The target was a DsrE/DsrF-like family protein from Litorivicinus lipolyticus: MVPLQAPSFTQLSNHNFDELSALLMRADDLARASNFSPVEPVTFVLHGDEINLFKRANYGVNQSLVDLAARLDAFKVIDVRVCETWLRDNQVAVTDLPPFVELVPFGPSFQAGLARSGAIPF

The starting binder was a nanobody, numbered sequentially like the target: QVQLVEYGGGSVQAGGYLRLSCVASGSTSDINDMGWYRQAPGKERELVASIENDGSTLYADSVKGRFTISRDNAKNTVYLQMNSLKPEDTAVYYCAALLGGFDFRVYWGQGTQVTVSS

The predicted pose of the binder on its target:
Amino acid sequence: MVPLQAPSFTQLSNHNFDELSALLMRADDLARASNFSPVEPVTFVLHGDEINLFKRANYGVNQSLVDLAARLDAFKVIDVRVCETWLRDNQVAVTDLPPFVELVPFGPSFQAGLARSGAIPF
Amino acid sequence: QVQLVEYGGGSVQAGGYLRLSCVASGSTSDINDMGWYRQAPGKERELVASIENDGSTLYADSVKGRFTISRDNAKNTVYLQMNSLKPEDTAVYYCAALLGGFDFRVYWGQGTQVTVSS
């Protein structure tokens, strides 16, 4: 019997480098354990100061985290969604972020929508 | 800019074999990963196999033991040996190249049709 996996999303939190890296590594481990069988990606909803981990200016320090996220996005293991409201409020241009991220208007509303549609916390 | 061209697609009977190749050209020095994806009609594109610069490989469960990915870094070419082909392998096969760095980019080939008849 092939296990079914419901869509999932990261809970809103002000994750630090280690916490986000652990979530990314967990997603990677699960994808490798399933040999990249077609499953729903884990949605990483980024809101708040954790977004700074992905900024171009911080890449030299955060390269391992950003590179892992880029690779997992390319393999359709994760979807990275960034809160546009936070970017605007903190005067961060989308070009300050890696090209693989996608914007959502407001992170908390987007996450609530995922939960209402049946996605579960990662 | 990176350009990817796939070769080797075609039609075979179940149990047969095909060998795909994909040649990367252009600004290829930043390529970290190369790989193969496939898309059957009405389905999402899925990973088949990938290979990193260091030779590390990943395979979809559905092709393990039947498909082998390999790479010639001097030629910027990736190969997919497909053995014991099944009708379920019928799809358009796309080559992909993943470039590293902050401005990370994925380049795709135009695809090559593989058809496996029972």

All structures and outcomes described here were computed, and none was measured in an experiment.

Binding with Asp33Trp + Phe104Ile was predicted to worsen relative to the starting design, which served as the first template, the best design so far. In the binder, Asp33 of CDR1 had formed a salt bridge with target Arg71, and Phe104 of CDR3 had rested on the target's helical Ala70 and Ala74. The variant could not be placed reliably, so either the lost charge or the lost ring may have been responsible.

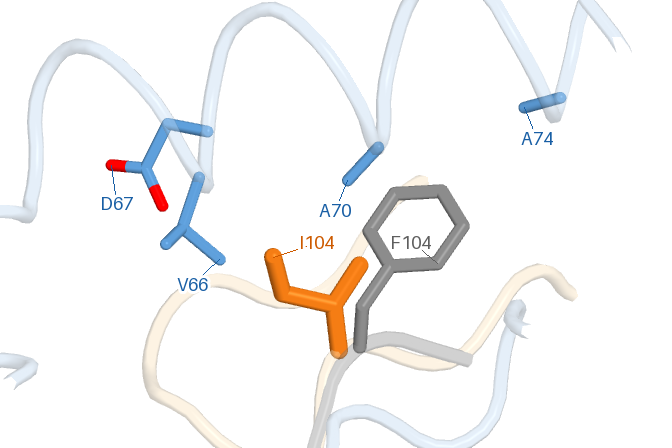
Phe104Ile near target Asp67, Ala70 and Ala74, with the old side chain gray, the new one orange and target residues blue. Dashes in these pictures mark polar contacts in a single prediction; the text goes by what most predictions agree on, which may be fewer bonds.

After Leu58Gln + Phe102Tyr, modelled binding was weaker. Binder Leu58, in CDR2, had lain against target Arg32 and Phe36, while Phe102, in CDR3, had nestled among target Lys55, Arg56, Tyr59, Asp96, Leu97 and Pro98. Both swaps added polar groups that can be costly to bury, although no dependable structure emerged to support this reading.

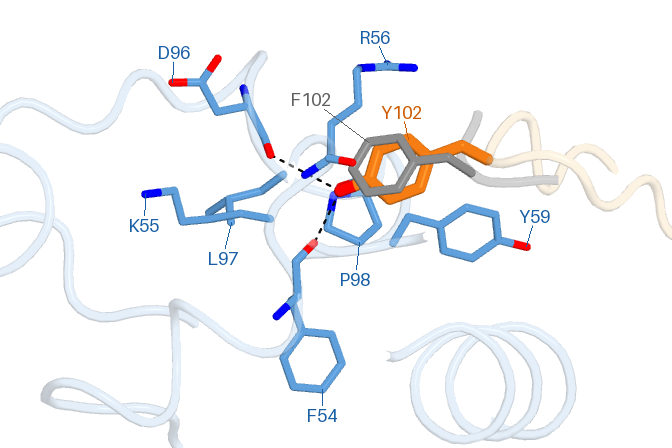
Phe102Tyr among target Lys55, Arg56, Tyr59, Leu97 and Pro98.

The Leu58Ile + Asp103Leu variant looked like a large step backward in the prediction, and its position on the target was uncertain. The first swap kept a hydrocarbon side chain, whereas the second removed the binder's salt bridge to target Arg56. Losing the aspartate was the larger chemical change and thus the likelier cause.

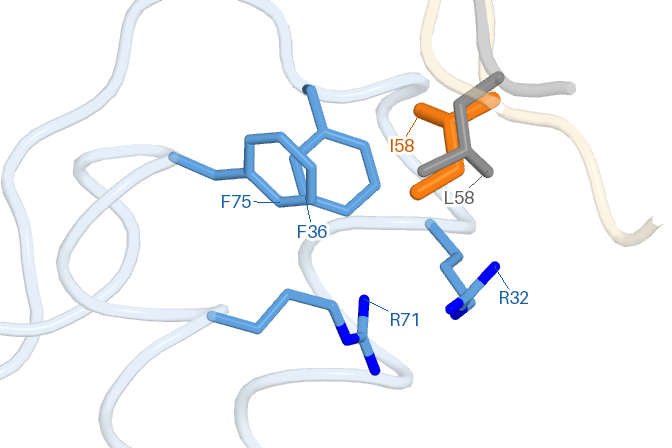
Leu58Ile beside target Arg32, Phe36, Arg71 and Phe75.

The complex bearing Gly101Arg + Phe104Tyr was predicted to be looser than the template's, with no well-defined geometry. Binder Gly101 had only grazed target Tyr59 and Asp67. Arginine might have paired with that aspartate, but it could also have crowded the loop, and the tyrosine added a hydroxyl to a ring that had faced two target alanines.

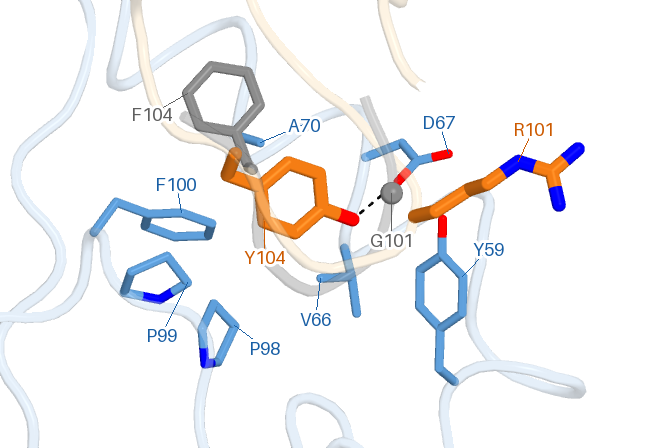
Gly101Arg + Phe104Tyr near target Tyr59, Asp67, Ala70 and Pro99.

Tyr59Phe + Phe102Gln greatly weakened the computed interaction. The binder's own Tyr59 had made only glancing contact with target Asn35, whereas Phe102 had been surrounded by target residues. The new contacts could not be established, but exchanging that ring for a flexible amide seemed the more damaging swap.

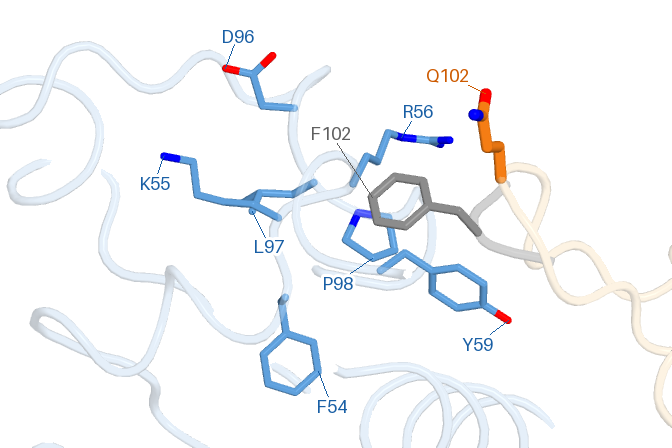
Phe102Gln among target Lys55, Arg56, Tyr59, Leu97 and Pro98.

Given Asp33Glu + Phe102Gly, the binder was expected to bind far worse. Glutamate kept the charge that had paired with target Arg71, though on a longer arm, while glycine removed the whole side chain from the pocket around target Tyr59 and Pro98. An emptied pocket could explain why no convincing complex was obtained.

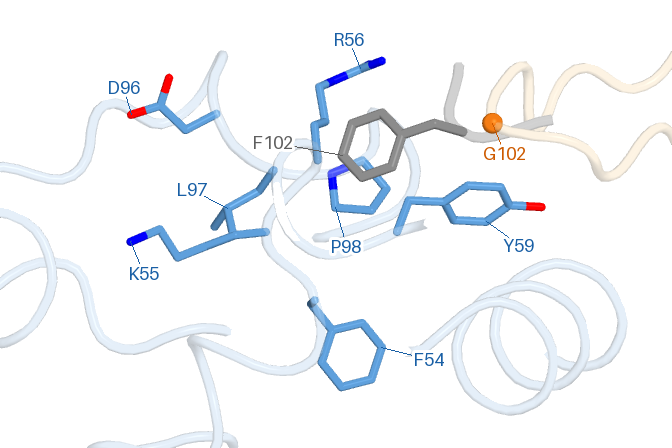
Phe102Gly with target Phe54, Arg56, Tyr59 and Pro98.

Predicted binding with Tyr59Asp + Phe102Gln worsened sharply, again without a settled arrangement. Glutamine at binder position 102 had now fared very poorly whether position 59, near target Asn35, was aromatic or acidic. This pointed to the shared loss of the Phe102 ring, without isolating it.

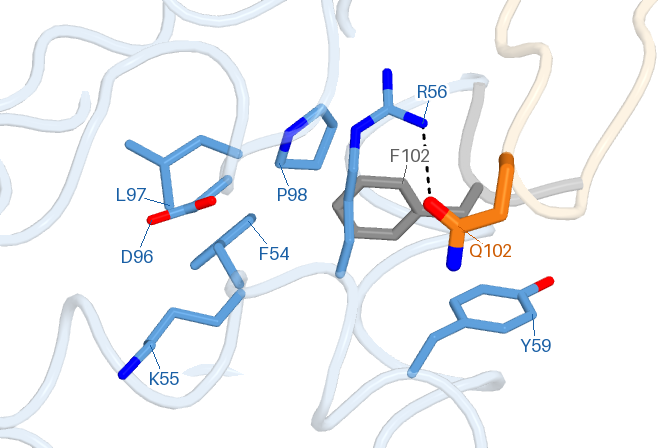
Phe102Gln beside target Arg56, Tyr59, Asp96 and Leu97.

After Gly101Leu + Asp103Ser, computed binding was much weaker. These swaps flanked binder Phe102, adding bulk near target Tyr59 on one side and removing the charge that had met target Arg56 on the other. Together they may have disturbed the turn presenting the ring, though the model was too uncertain to show this.

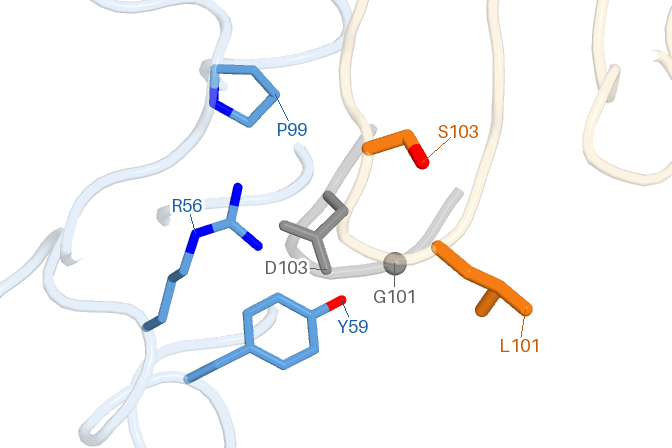
Gly101Leu + Asp103Ser near target Arg56, Tyr59 and Pro99.

The Phe102Trp + Phe104Leu variant looked like a setback when modelled, and yielded no trustworthy contacts. Tryptophan enlarged the ring that had sat against target Arg56, Tyr59 and Pro98, and leucine replaced the one over Ala70 and Ala74. As with tyrosine, the decline was smaller than in variants lacking a ring at binder position 102, suggesting a preference for aromatic side chains there.

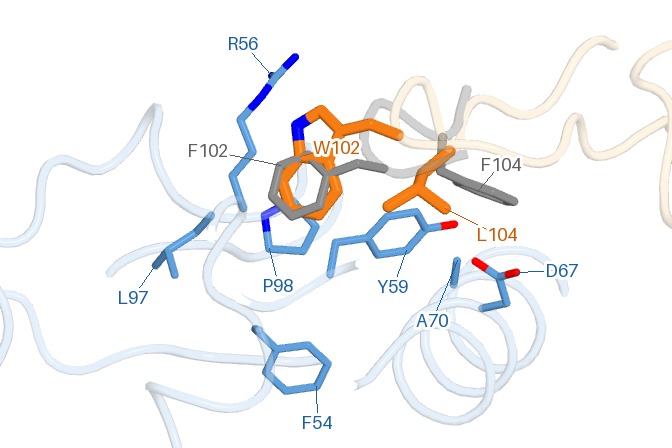
Phe102Trp + Phe104Leu with target Arg56, Tyr59, Ala70 and Pro98.

The complex carrying Leu98Ile + Phe102Asp was predicted to be far looser than the template's, and its structure remained unresolved. Isoleucine only reshaped the binder side chain that had touched target Ala74. Aspartate, however, would have put a charge in the phenylalanine's pocket close to target Asp96, plausibly incurring both desolvation and repulsion.

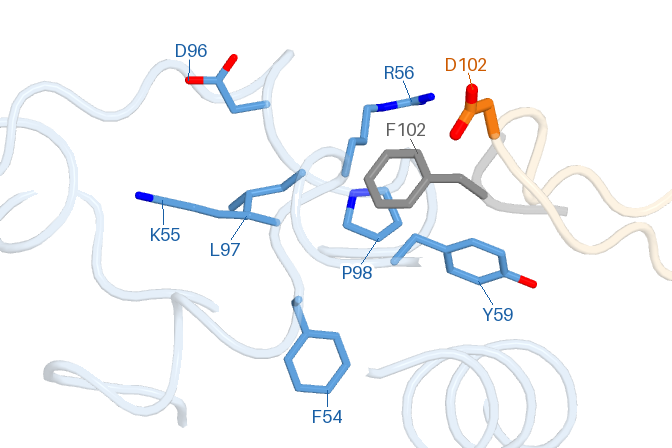
Phe102Asp among target Lys55, Arg56, Tyr59, Asp96 and Pro98.

Leu58Ile + Gly100Leu strengthened the predicted interaction, and both swaps were carried into the template. Binder Ile58 kept target Phe36 but no longer leaned on Arg32, and Leu100 brushed target Asp67, where glycine had lacked a steady partner. Binder Tyr37 also lost its hydrogen bond to the backbone of target Ala74. These contacts did not readily explain the gain, but the tolerance of Ile58 further implicated Asp103Leu in the earlier pairing.

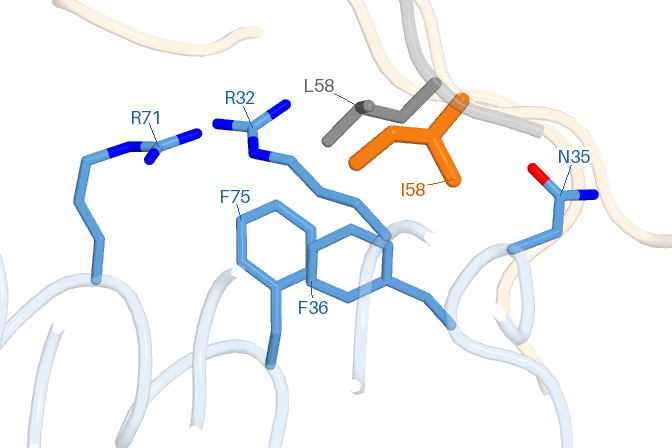
Leu58Ile near target Arg32, Asn35, Phe36 and Phe75.

Given Tyr59Asn + Leu98Tyr, the binder was expected to bind worse than the new template. Binder Asn59 still skimmed target Asn35, and Tyr98 covered target Ala74 and Phe75 as leucine had. Binder Glu52 even gained a salt bridge to target Arg32, so the contacts left the decline unexplained.

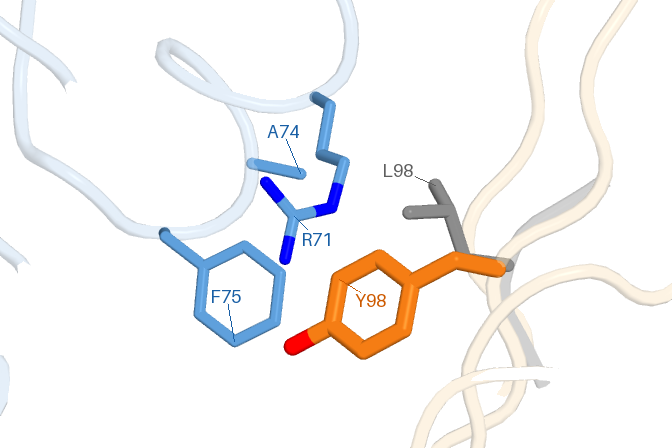
Leu98Tyr beside target Arg71, Ala74 and Phe75.

Modelled binding with Asp33Phe + Ser50Asn worsened greatly, and the binder found no clear seat. Phenylalanine could not reproduce the salt bridge to target Arg71, and asparagine enlarged a small binder residue that had fitted against target Phe75. Lost charge pairing and crowding were both plausible causes.

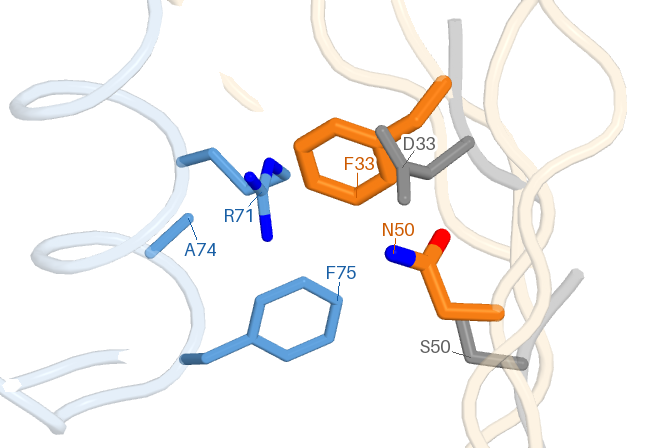
Asp33Phe + Ser50Asn with target Arg71, Ala74 and Phe75.

After Asp33Asn + Tyr59Ile, predicted binding was far weaker, with no reliable placement. Asparagine is close to aspartate in shape but neutral, so the result suggested that charge mattered opposite target Arg71. The swap at binder position 59, though peripheral to the interface, could also have contributed.

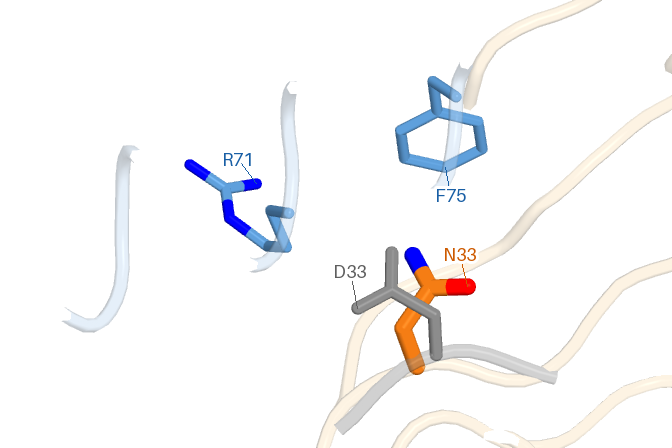
Asp33Asn beside target Arg71 and Phe75.

The Leu98Glu + Asp103Tyr variant looked like a major loss in the calculation. It put a carboxylate where binder Leu98 had met the nonpolar target residues Ala74 and Phe75, and removed one that had paired with target Arg56. Both swaps seemed poorly matched to their surroundings, although the resulting contacts could not be determined.

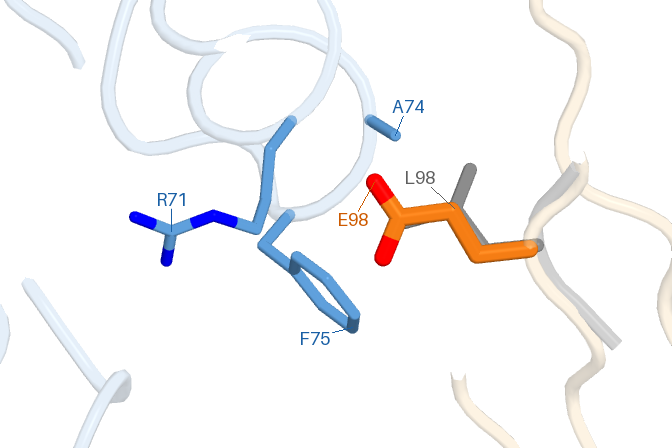
Leu98Glu near target Arg71, Ala74 and Phe75.

The complex with Asp33Thr + Leu100Trp was computed to be much looser than the template's, and its orientation was doubtful. Threonine again deprived target Arg71 of an acidic partner, while tryptophan may have been too large where binder Leu100 had just reached target Asp67.

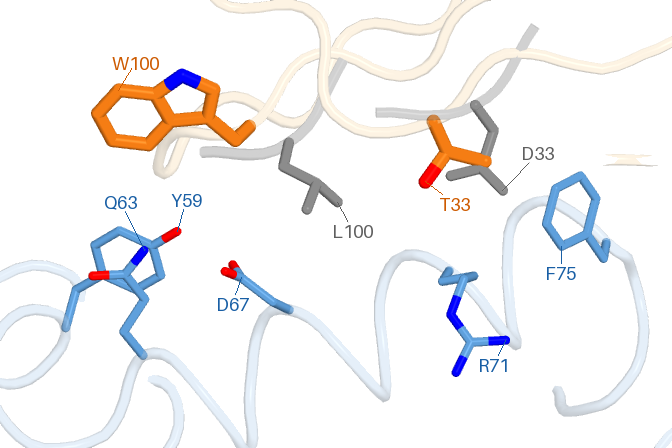
Asp33Thr + Leu100Trp with target Tyr59, Asp67, Arg71 and Phe75.

Ser56Asp + Phe104Pro greatly strengthened the predicted interaction, and both swaps joined the template. Binder Ser56, in CDR2, had made no consistent contact, but aspartate formed a salt bridge with target Arg32, as binder Glu52 now did too. Pro104 kept target Ala70 and exchanged Ala74 for Pro99 and Phe100. Binder Asp33 also settled against target Arg71 and Phe75, while Asp103 lost its bridge to target Arg56. Better charge pairing and a stiffer CDR3 could each have helped, and their effects could not be separated.

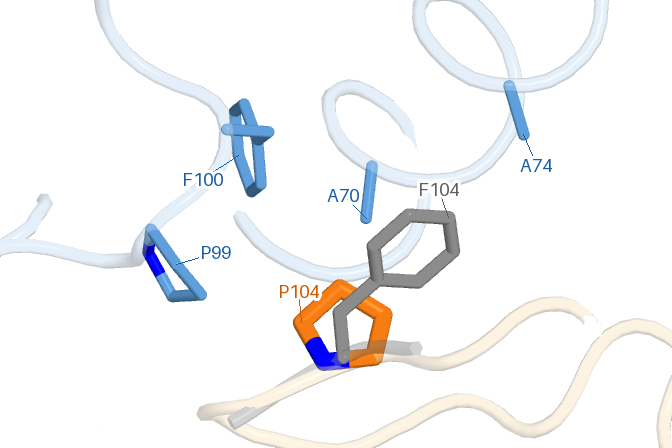
Phe104Pro among target Ala70, Ala74, Pro99 and Phe100.

Given Glu52Tyr + Gly101Asn, the binder was expected to bind far worse than this template, and no credible complex emerged. Binder Glu52 had bridged target Arg32 and Arg71, which a neutral tyrosine could not do in the same way. Asparagine may also have restricted the loop where glycine had passed target Tyr59 and Asp67.

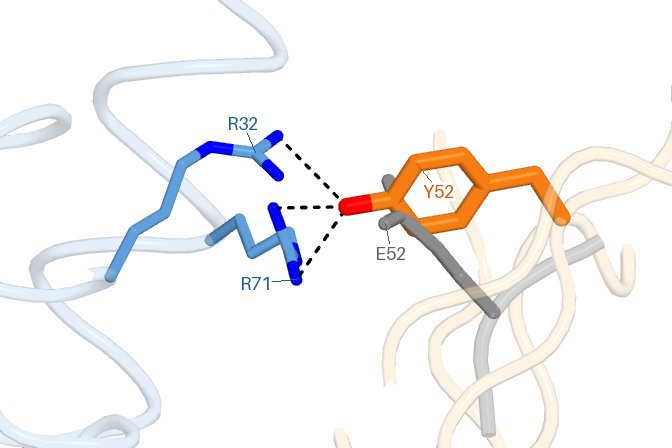
Glu52Tyr with target Arg32 and Arg71.

Computed binding with Glu52Ile + Asp103Gly worsened severely. Binder Ile52 scarcely reached the two arginines that glutamate had paired with, and Gly103 retained little of the aspartate's contact with target Pro99. Although binder Phe102 regained target Asp96, Asp33 lost its close fit against target Arg71 and Phe75, as did Ser50 against Phe75. This suggested that Glu52 had helped to seat its neighbours, though the glycine may have shared responsibility.

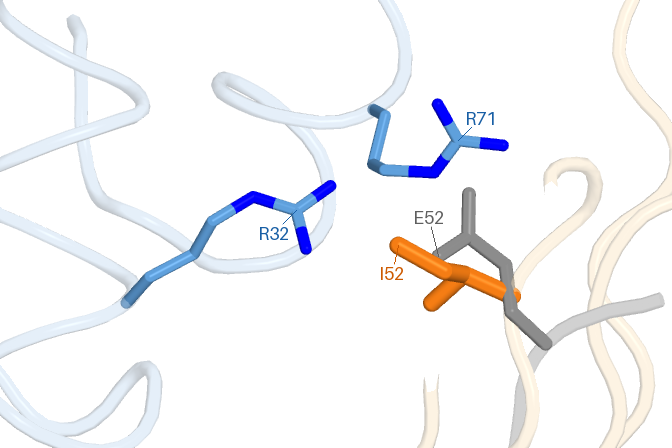
Glu52Ile with target Arg32 and Arg71.

The best design overall carried Ser56Asp + Leu58Ile + Gly100Leu + Phe104Pro, had a confidently modelled interface, and was predicted to bind far better than the start: QVQLVEYGGGSVQAGGYLRLSCVASGSTSDINDMGWYRQAPGKERELVASIENDGDTIYADSVKGRFTISRDNAKNTVYLQMNSLKPEDTAVYYCAALLLGFDPRVYWGQGTQVTVSS

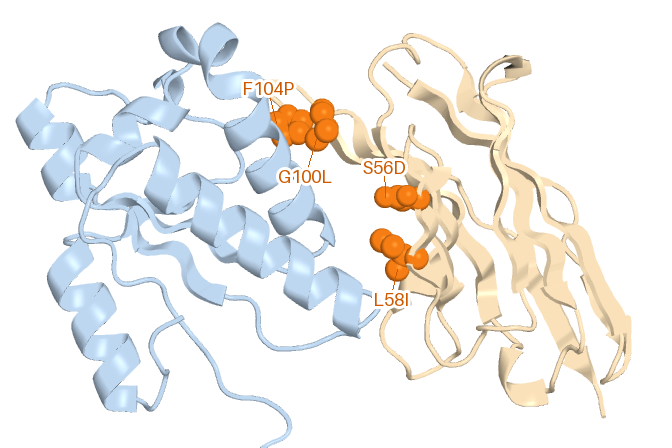
The final complex, with the target pale blue, the binder pale orange and side chains that differ from the start as orange spheres.

Taken together, the predictions favored acidic binder residues facing the target's helical arginines: Asp33 for Arg71, Asp56 for Arg32, and Glu52 between the two. They also favored phenylalanine at binder position 102, in the pocket formed by target Lys55, Arg56, Tyr59, Leu97 and Pro98. Around these anchors, small or aliphatic side chains supplied the packing. Binder Leu47, Ser50 and Ile58 met target Phe75, with Ile58 also on Phe36; Leu98 and Leu100 lay along target Asp67, Arg71 and Ala74; and Pro104 fitted against target Ala70, Pro99 and Phe100. Framework Asp61 and Lys64, which were never varied, hydrogen-bonded to target Asn35.

The predictions disfavored removing the charge at binder positions 33 or 52, replacing Phe102, especially with a nonaromatic residue, and enlarging Gly101. Every variant that replaced Leu98 or Asp103 also fared worse, even though the Asp103 salt bridge itself appeared dispensable. Because all swaps came in pairs, these preferences at single positions remained inferences.